Our target is a fluoroacetyl-CoA-specific thioesterase-like domain-containing protein from Actinomycetota, or possibly one domain of it. The site is a surface of strands and adjoining loops, where charged side chains surround a patch of small and nonpolar residues.

Here is the target: MTVETGMRGEATLVVTEADTACALGSGDIDVLGTPRLIALCEEATMAALVGSLEANSSSVGMRIRVDHLQPTPVGAQVSAEATLEKIDGRRLTFTVSVSDSGGLVAAGKITRVLIDRDKFMGKCCSTN

We start from this 64-residue minibinder: GFDLLAWVRRQRPKTFQEFIDVMKEGLRRAWQAAGDDGDAEEAARREFIRVYFEERAAFLAAHQ

Every structure and binding effect we discuss is computed rather than measured. The binder meets the target mainly through its second and third helices. Each variant is made from, and compared with, the best design so far, which we call the parent.

## Variant 1: position 41

We begin with E to D at position 41, which is predicted to be advantageous. In the third helix, the glutamate forms salt bridges with target R65 and K109 and also leans against K109. Aspartate keeps the bridges without that packing, so a shorter acid may sit more comfortably here. This variant becomes the parent.

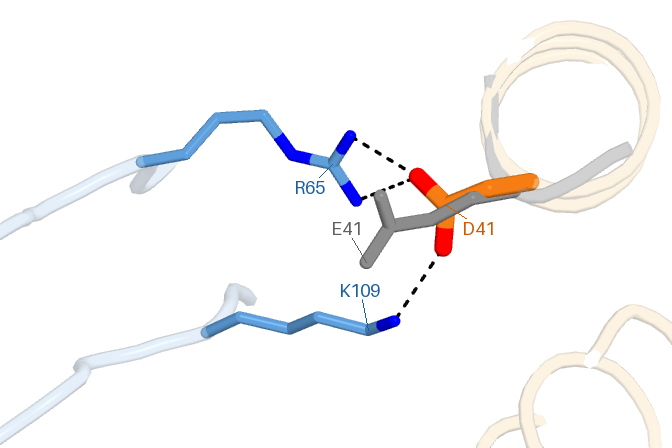
E to D at position 41, with the old side chain in gray, the new one in orange, and target R65 and K109 in blue. Throughout, dashed lines are the polar contacts of just the one model drawn; the text goes by what most predictions agree on, which may be fewer bonds.

## Variant 2: positions 20 and 24

Combining I to V at position 20 with K to Q at position 24 is predicted to be damaging. Along the second helix, valine loosens the contact with target G103. Glutamine hydrogen-bonds to target S97 but gives up lysine's salt bridge to E81, hydrogen bond to S99 and packing against L104. Losing the lysine is a plausible cause, though neither mutation is tested alone.

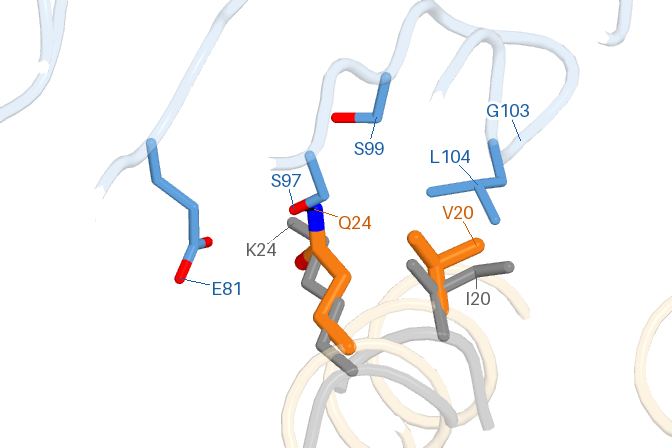
K to Q at position 24 and I to V at position 20, with target E81, S97, S99, G103 and L104.

## Variant 3: position 45

R to G at position 45 is predicted to be damaging. The arginine lies near the like charge of target R65, but it forms a salt bridge with D67. Glycine makes no lasting contact, and its flexibility may also weaken the third helix.

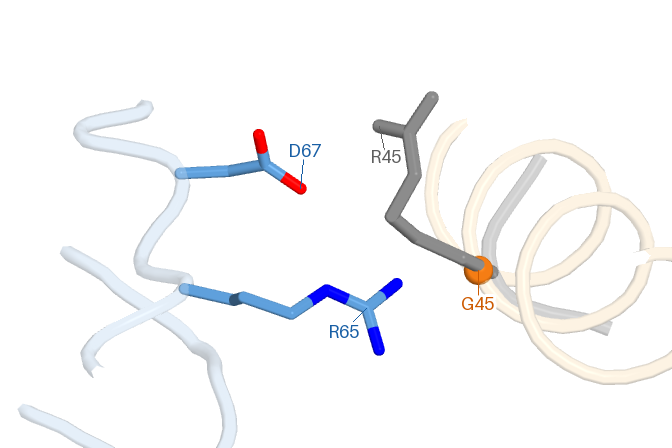
R to G at position 45, beside target R65 and D67.

## Variant 4: positions 42 and 45

Next come E to R at position 42 and R to F at position 45, a pair predicted to be damaging. Position 42 loses its faint contact with target R65. Phenylalanine rests against target D67 and A107, but that packing may be a poor substitute for the salt bridge.

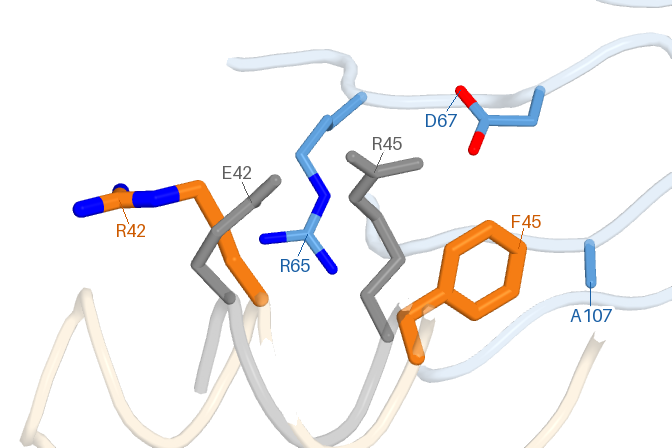
R to F at position 45 and E to R at position 42, with target R65, D67 and A107.

## Variant 5: position 27

For L to T at position 27, the predicted effect is damaging. This second-helix leucine only grazes target T95 and A107, and threonine makes no stable contact. Even light nonpolar coverage may matter here, and threonine is also less suited to a helix.

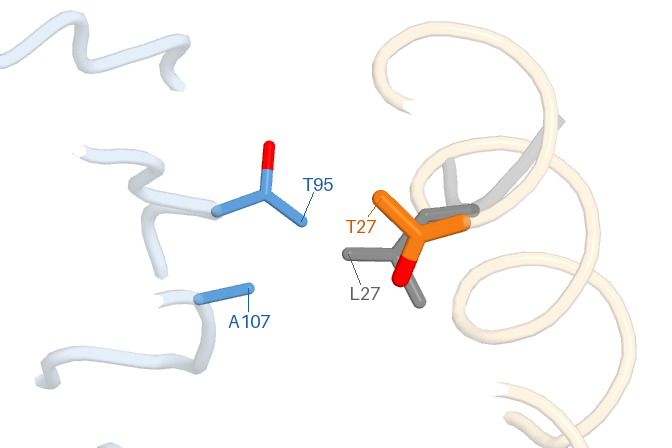
L to T at position 27, near target T95 and A107.

## Variant 6: positions 20 and 31

I to V at position 20 returns with W to F at position 31, and the combination is predicted to be advantageous. Valine just brushes target G103 and L104. Farther along the second helix, phenylalanine stays against target G108 and K109 but loses tryptophan's contact with T95. Meanwhile, binder L27 settles onto target A107, and binder R45 onto target D67. Smaller side chains may let the helices seat better, though we cannot credit either mutation alone. Both carry forward.

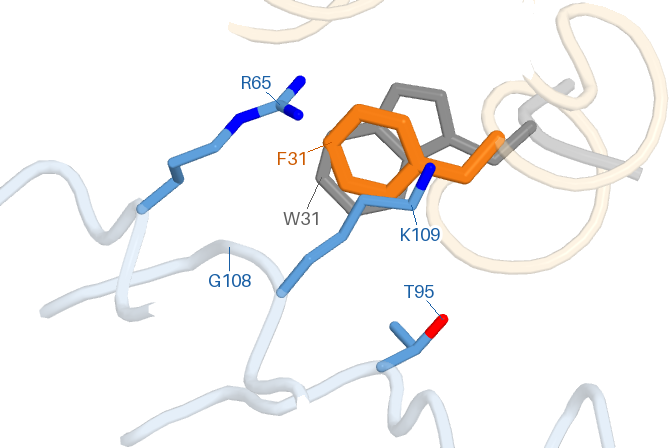
W to F at position 31, with target R65, T95, G108 and K109.

## Variant 7: positions 27 and 31

Together, L to Y at position 27 and F to K at position 31 are predicted to be severely damaging. The binder sits differently on the target. Position 27 leaves target T95 and A107, with tyrosine hydrogen-bonding to S99 and lying against L104. Lysine finds no stable partner in place of target G108 and K109. The original nonpolar pair probably helps hold the helix in position.

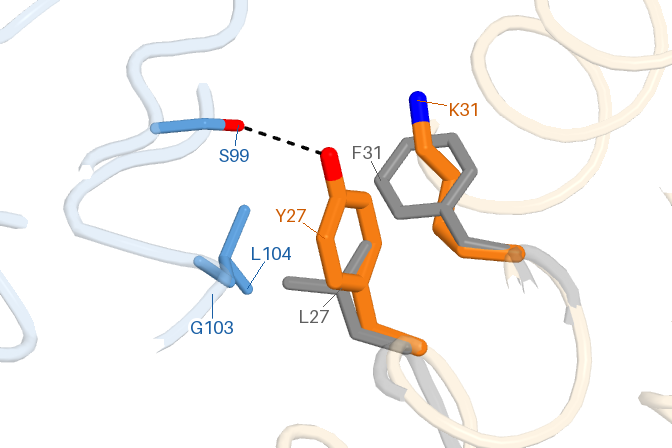
L to Y at position 27 and F to K at position 31, with the parent overlaid on the new pose near target S99, G103 and L104.

## Variant 8: positions 41 and 49

D to E at position 41 with I to T at position 49 is predicted to be tolerated, with essentially no change. Glutamate keeps the salt bridges and again leans on target K109, while threonine, in the third helix, has only a light hold where isoleucine rested on target D67 and L69. Given aspartate's earlier advantage, the contacts do not explain this tie. We keep the parent.

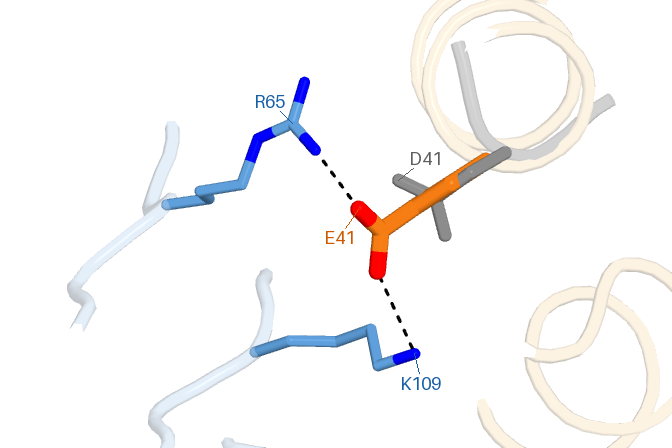
D to E at position 41, beside target R65 and K109.

## Variant 9: positions 27 and 53

Now take L to F at position 27 and F to Y at position 53, which are predicted to be damaging as a pair. The ring at 27 adds target G108 to its contacts, but binder F31 loses G108 and binder R28 loses target T95, which suggests crowding. In the third helix, tyrosine replaces packing with hydrogen bonds to target Q70 and the backbone of L69. Either exchange could carry the cost.

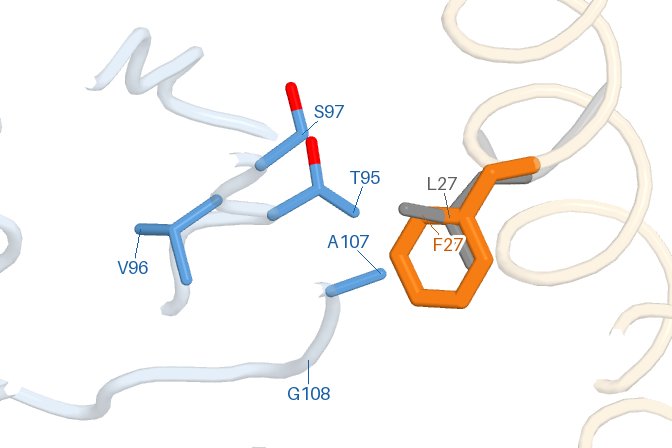
L to F at position 27, with target T95, A107 and G108.

## Variant 10: positions 27 and 49

With L to Q at position 27 and I to T at position 49, the result is predicted to be strongly damaging. The binder shifts to another arrangement. Position 27 moves from target T95 and A107 to Q70 and the backbone of L104, and position 49 from target D67 and L69 to G102. The new hydrogen bonds apparently cannot make up for the original nonpolar contacts.

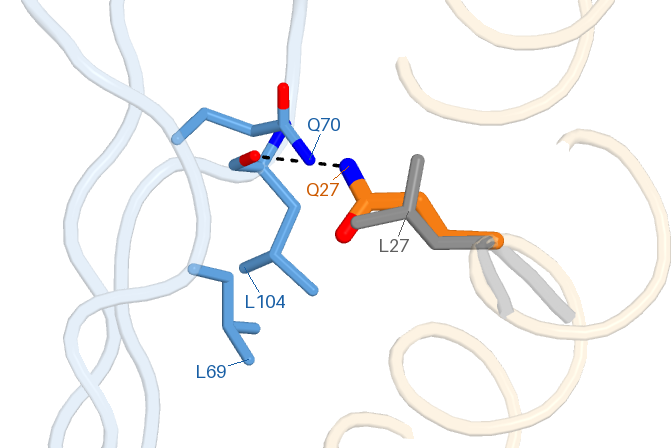
L to Q at position 27, with the parent overlaid on the new pose near target L69, Q70 and L104.

## Variant 11: positions 53 and 56

F to I at position 53 and R to K at position 56 are predicted to be tolerated, leaving us about level. Isoleucine loses the ring's contacts with target L69 and Q70, while lysine preserves arginine's hydrogen bond to the backbone of target G102. The ring therefore seems dispensable in this setting. The parent stays.

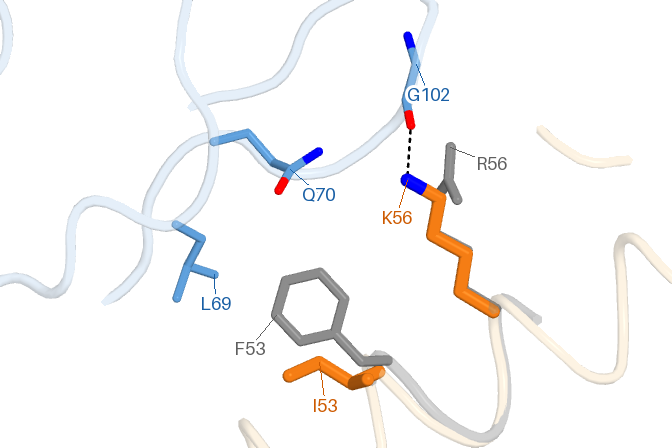
R to K at position 56 and F to I at position 53, with target L69, Q70 and G102.

## Variant 12: positions 13 and 38

Pairing P to A at position 13 with G to P at position 38 is predicted to be advantageous. Position 13 lies in a loop and position 38 early in the third helix, and neither holds a target contact before or after. Binder R45 shifts its packing from target D67 to R65, but the contacts offer no clear explanation. Proline might steady the start of the helix, although its effect is not isolated. Both mutations join the parent.

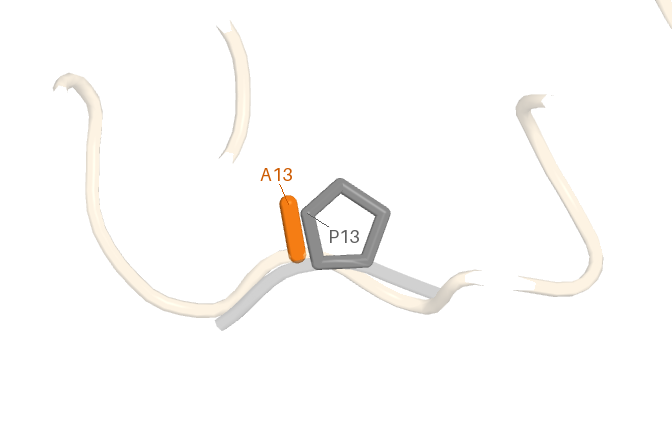
P to A at position 13, with no target residue close enough to show.

## Variant 13: positions 31 and 49

F to R at position 31 plus I to V at position 49 is predicted to be severely damaging. This variant cannot be placed reliably on the target, so we have no new contacts to read. Arginine would bring positive charge to where phenylalanine meets target G108 and K109, and valine might cover target D67 and L69 less well.

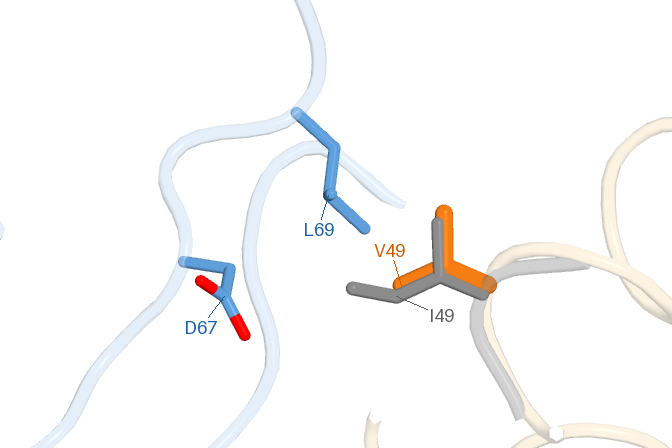
I to V at position 49, with the variant overlaid on the parent's pose beside target D67 and L69.

## Variant 14: positions 27 and 53

Here we have L to I at position 27 and F to A at position 53, and the predicted effect is damaging. Isoleucine loses target A107 and only skims T95, while alanine falls short of target L69 and Q70. Since losing the ring at 53 was tolerated earlier, we might suspect isoleucine's different branching, but alanine could contribute too.

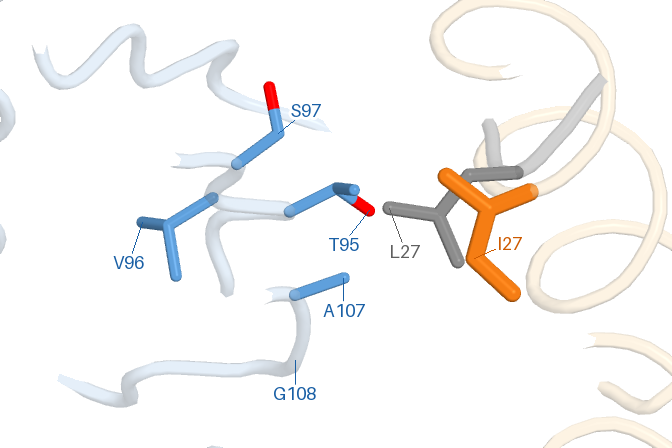
L to I at position 27, with target T95, A107 and G108.

## Variant 15: positions 16 and 41

F to N at position 16, alongside D to E at position 41, is predicted to be damaging. In the second helix, phenylalanine lies over target G102 and G103, whereas asparagine hydrogen-bonds to the backbone of S101. Glutamate retains the salt bridges at 41. The exposed backbone of those glycines may suit a flat ring, though the longer acid may share the blame.

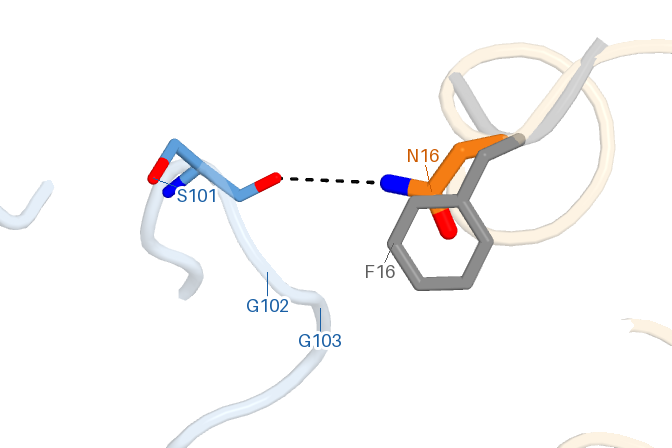
F to N at position 16, beside target S101, G102 and G103.

## Variant 16: positions 24 and 41

When K to L at position 24 accompanies D to E at position 41, the outcome is predicted to be strongly damaging. Glutamate again keeps its salt bridges. Leucine, however, makes only glancing contacts and cannot replace lysine's salt bridge to target E81 or its hydrogen bond to S99. Like variant 2, this suggests that the charged tip matters, without isolating it.

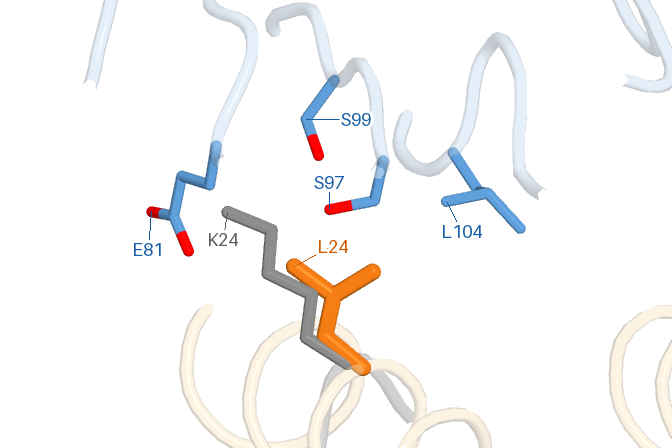
K to L at position 24, with target E81, S97, S99 and L104.

## Variant 17: positions 28 and 52

R to K at position 28 and Y to R at position 52 are together predicted to be damaging. In the second helix, lysine stays against target T83 and T95, but loses the salt bridge to E85 and sits near the positive R8. In the third, arginine hydrogen-bonds to target Q70 and the backbone of L104, without tyrosine's packing against that leucine. Binder K24 also loses target S99 and L104. Preserving a charge or a hydrogen bond may not suffice when shape changes.

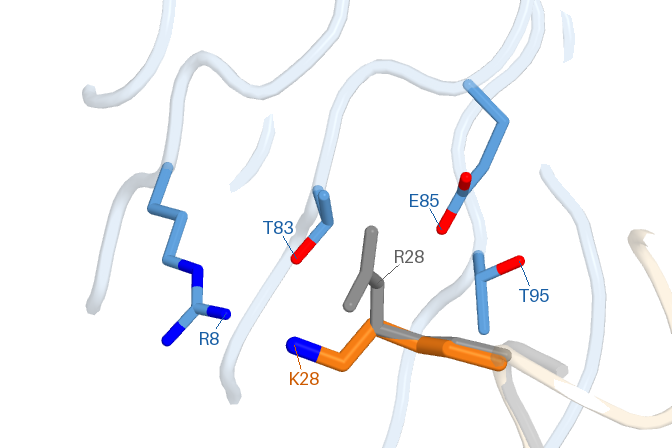
R to K at position 28, with target R8, T83, E85 and T95.

## What this target wants

The best design overall is variant 12: GFDLLAWVRRQRAKTFQEFVDVMKEGLRRAFQAAGDDPDADEAARREFIRVYFEERAAFLAAHQ

It carries P to A at position 13, I to V at position 20, W to F at position 31, G to P at position 38 and E to D at position 41. Together, these are predicted to be strongly advantageous over the start, and the interface is modelled with confidence.

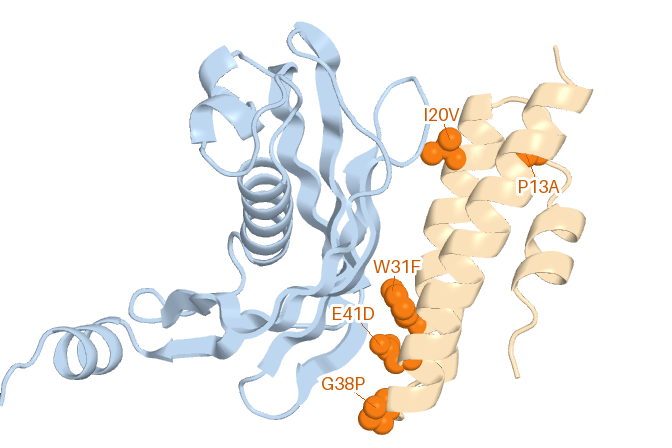
The final complex, with the target in pale blue, the binder in pale orange, and side chains that differ from the start as orange spheres.

The predictions favor a closely fitted nonpolar face on the second helix: F16 over target G102 and G103, L27 against T95 and A107, and F31 against G108 and K109. From the third helix, F48 and Y52 meet target L104, and I49 meets D67 and L69.

Around that face, they favor complementary charges: binder K24 with target E81, R28 with E85, R45 with D67, and an acid at 41, perhaps best as aspartate, with R65 and K109. Binder positions 49, 53 and 56 allow some variation, depending on the accompanying mutation.

Much of the evidence comes from paired mutations, but the predictions advise against polar, bulkier or differently branched residues at 27, positive charge at 31, and giving up the salt bridges at 24, 28 and 45. They also discourage trading well-fitted packing for new hydrogen bonds.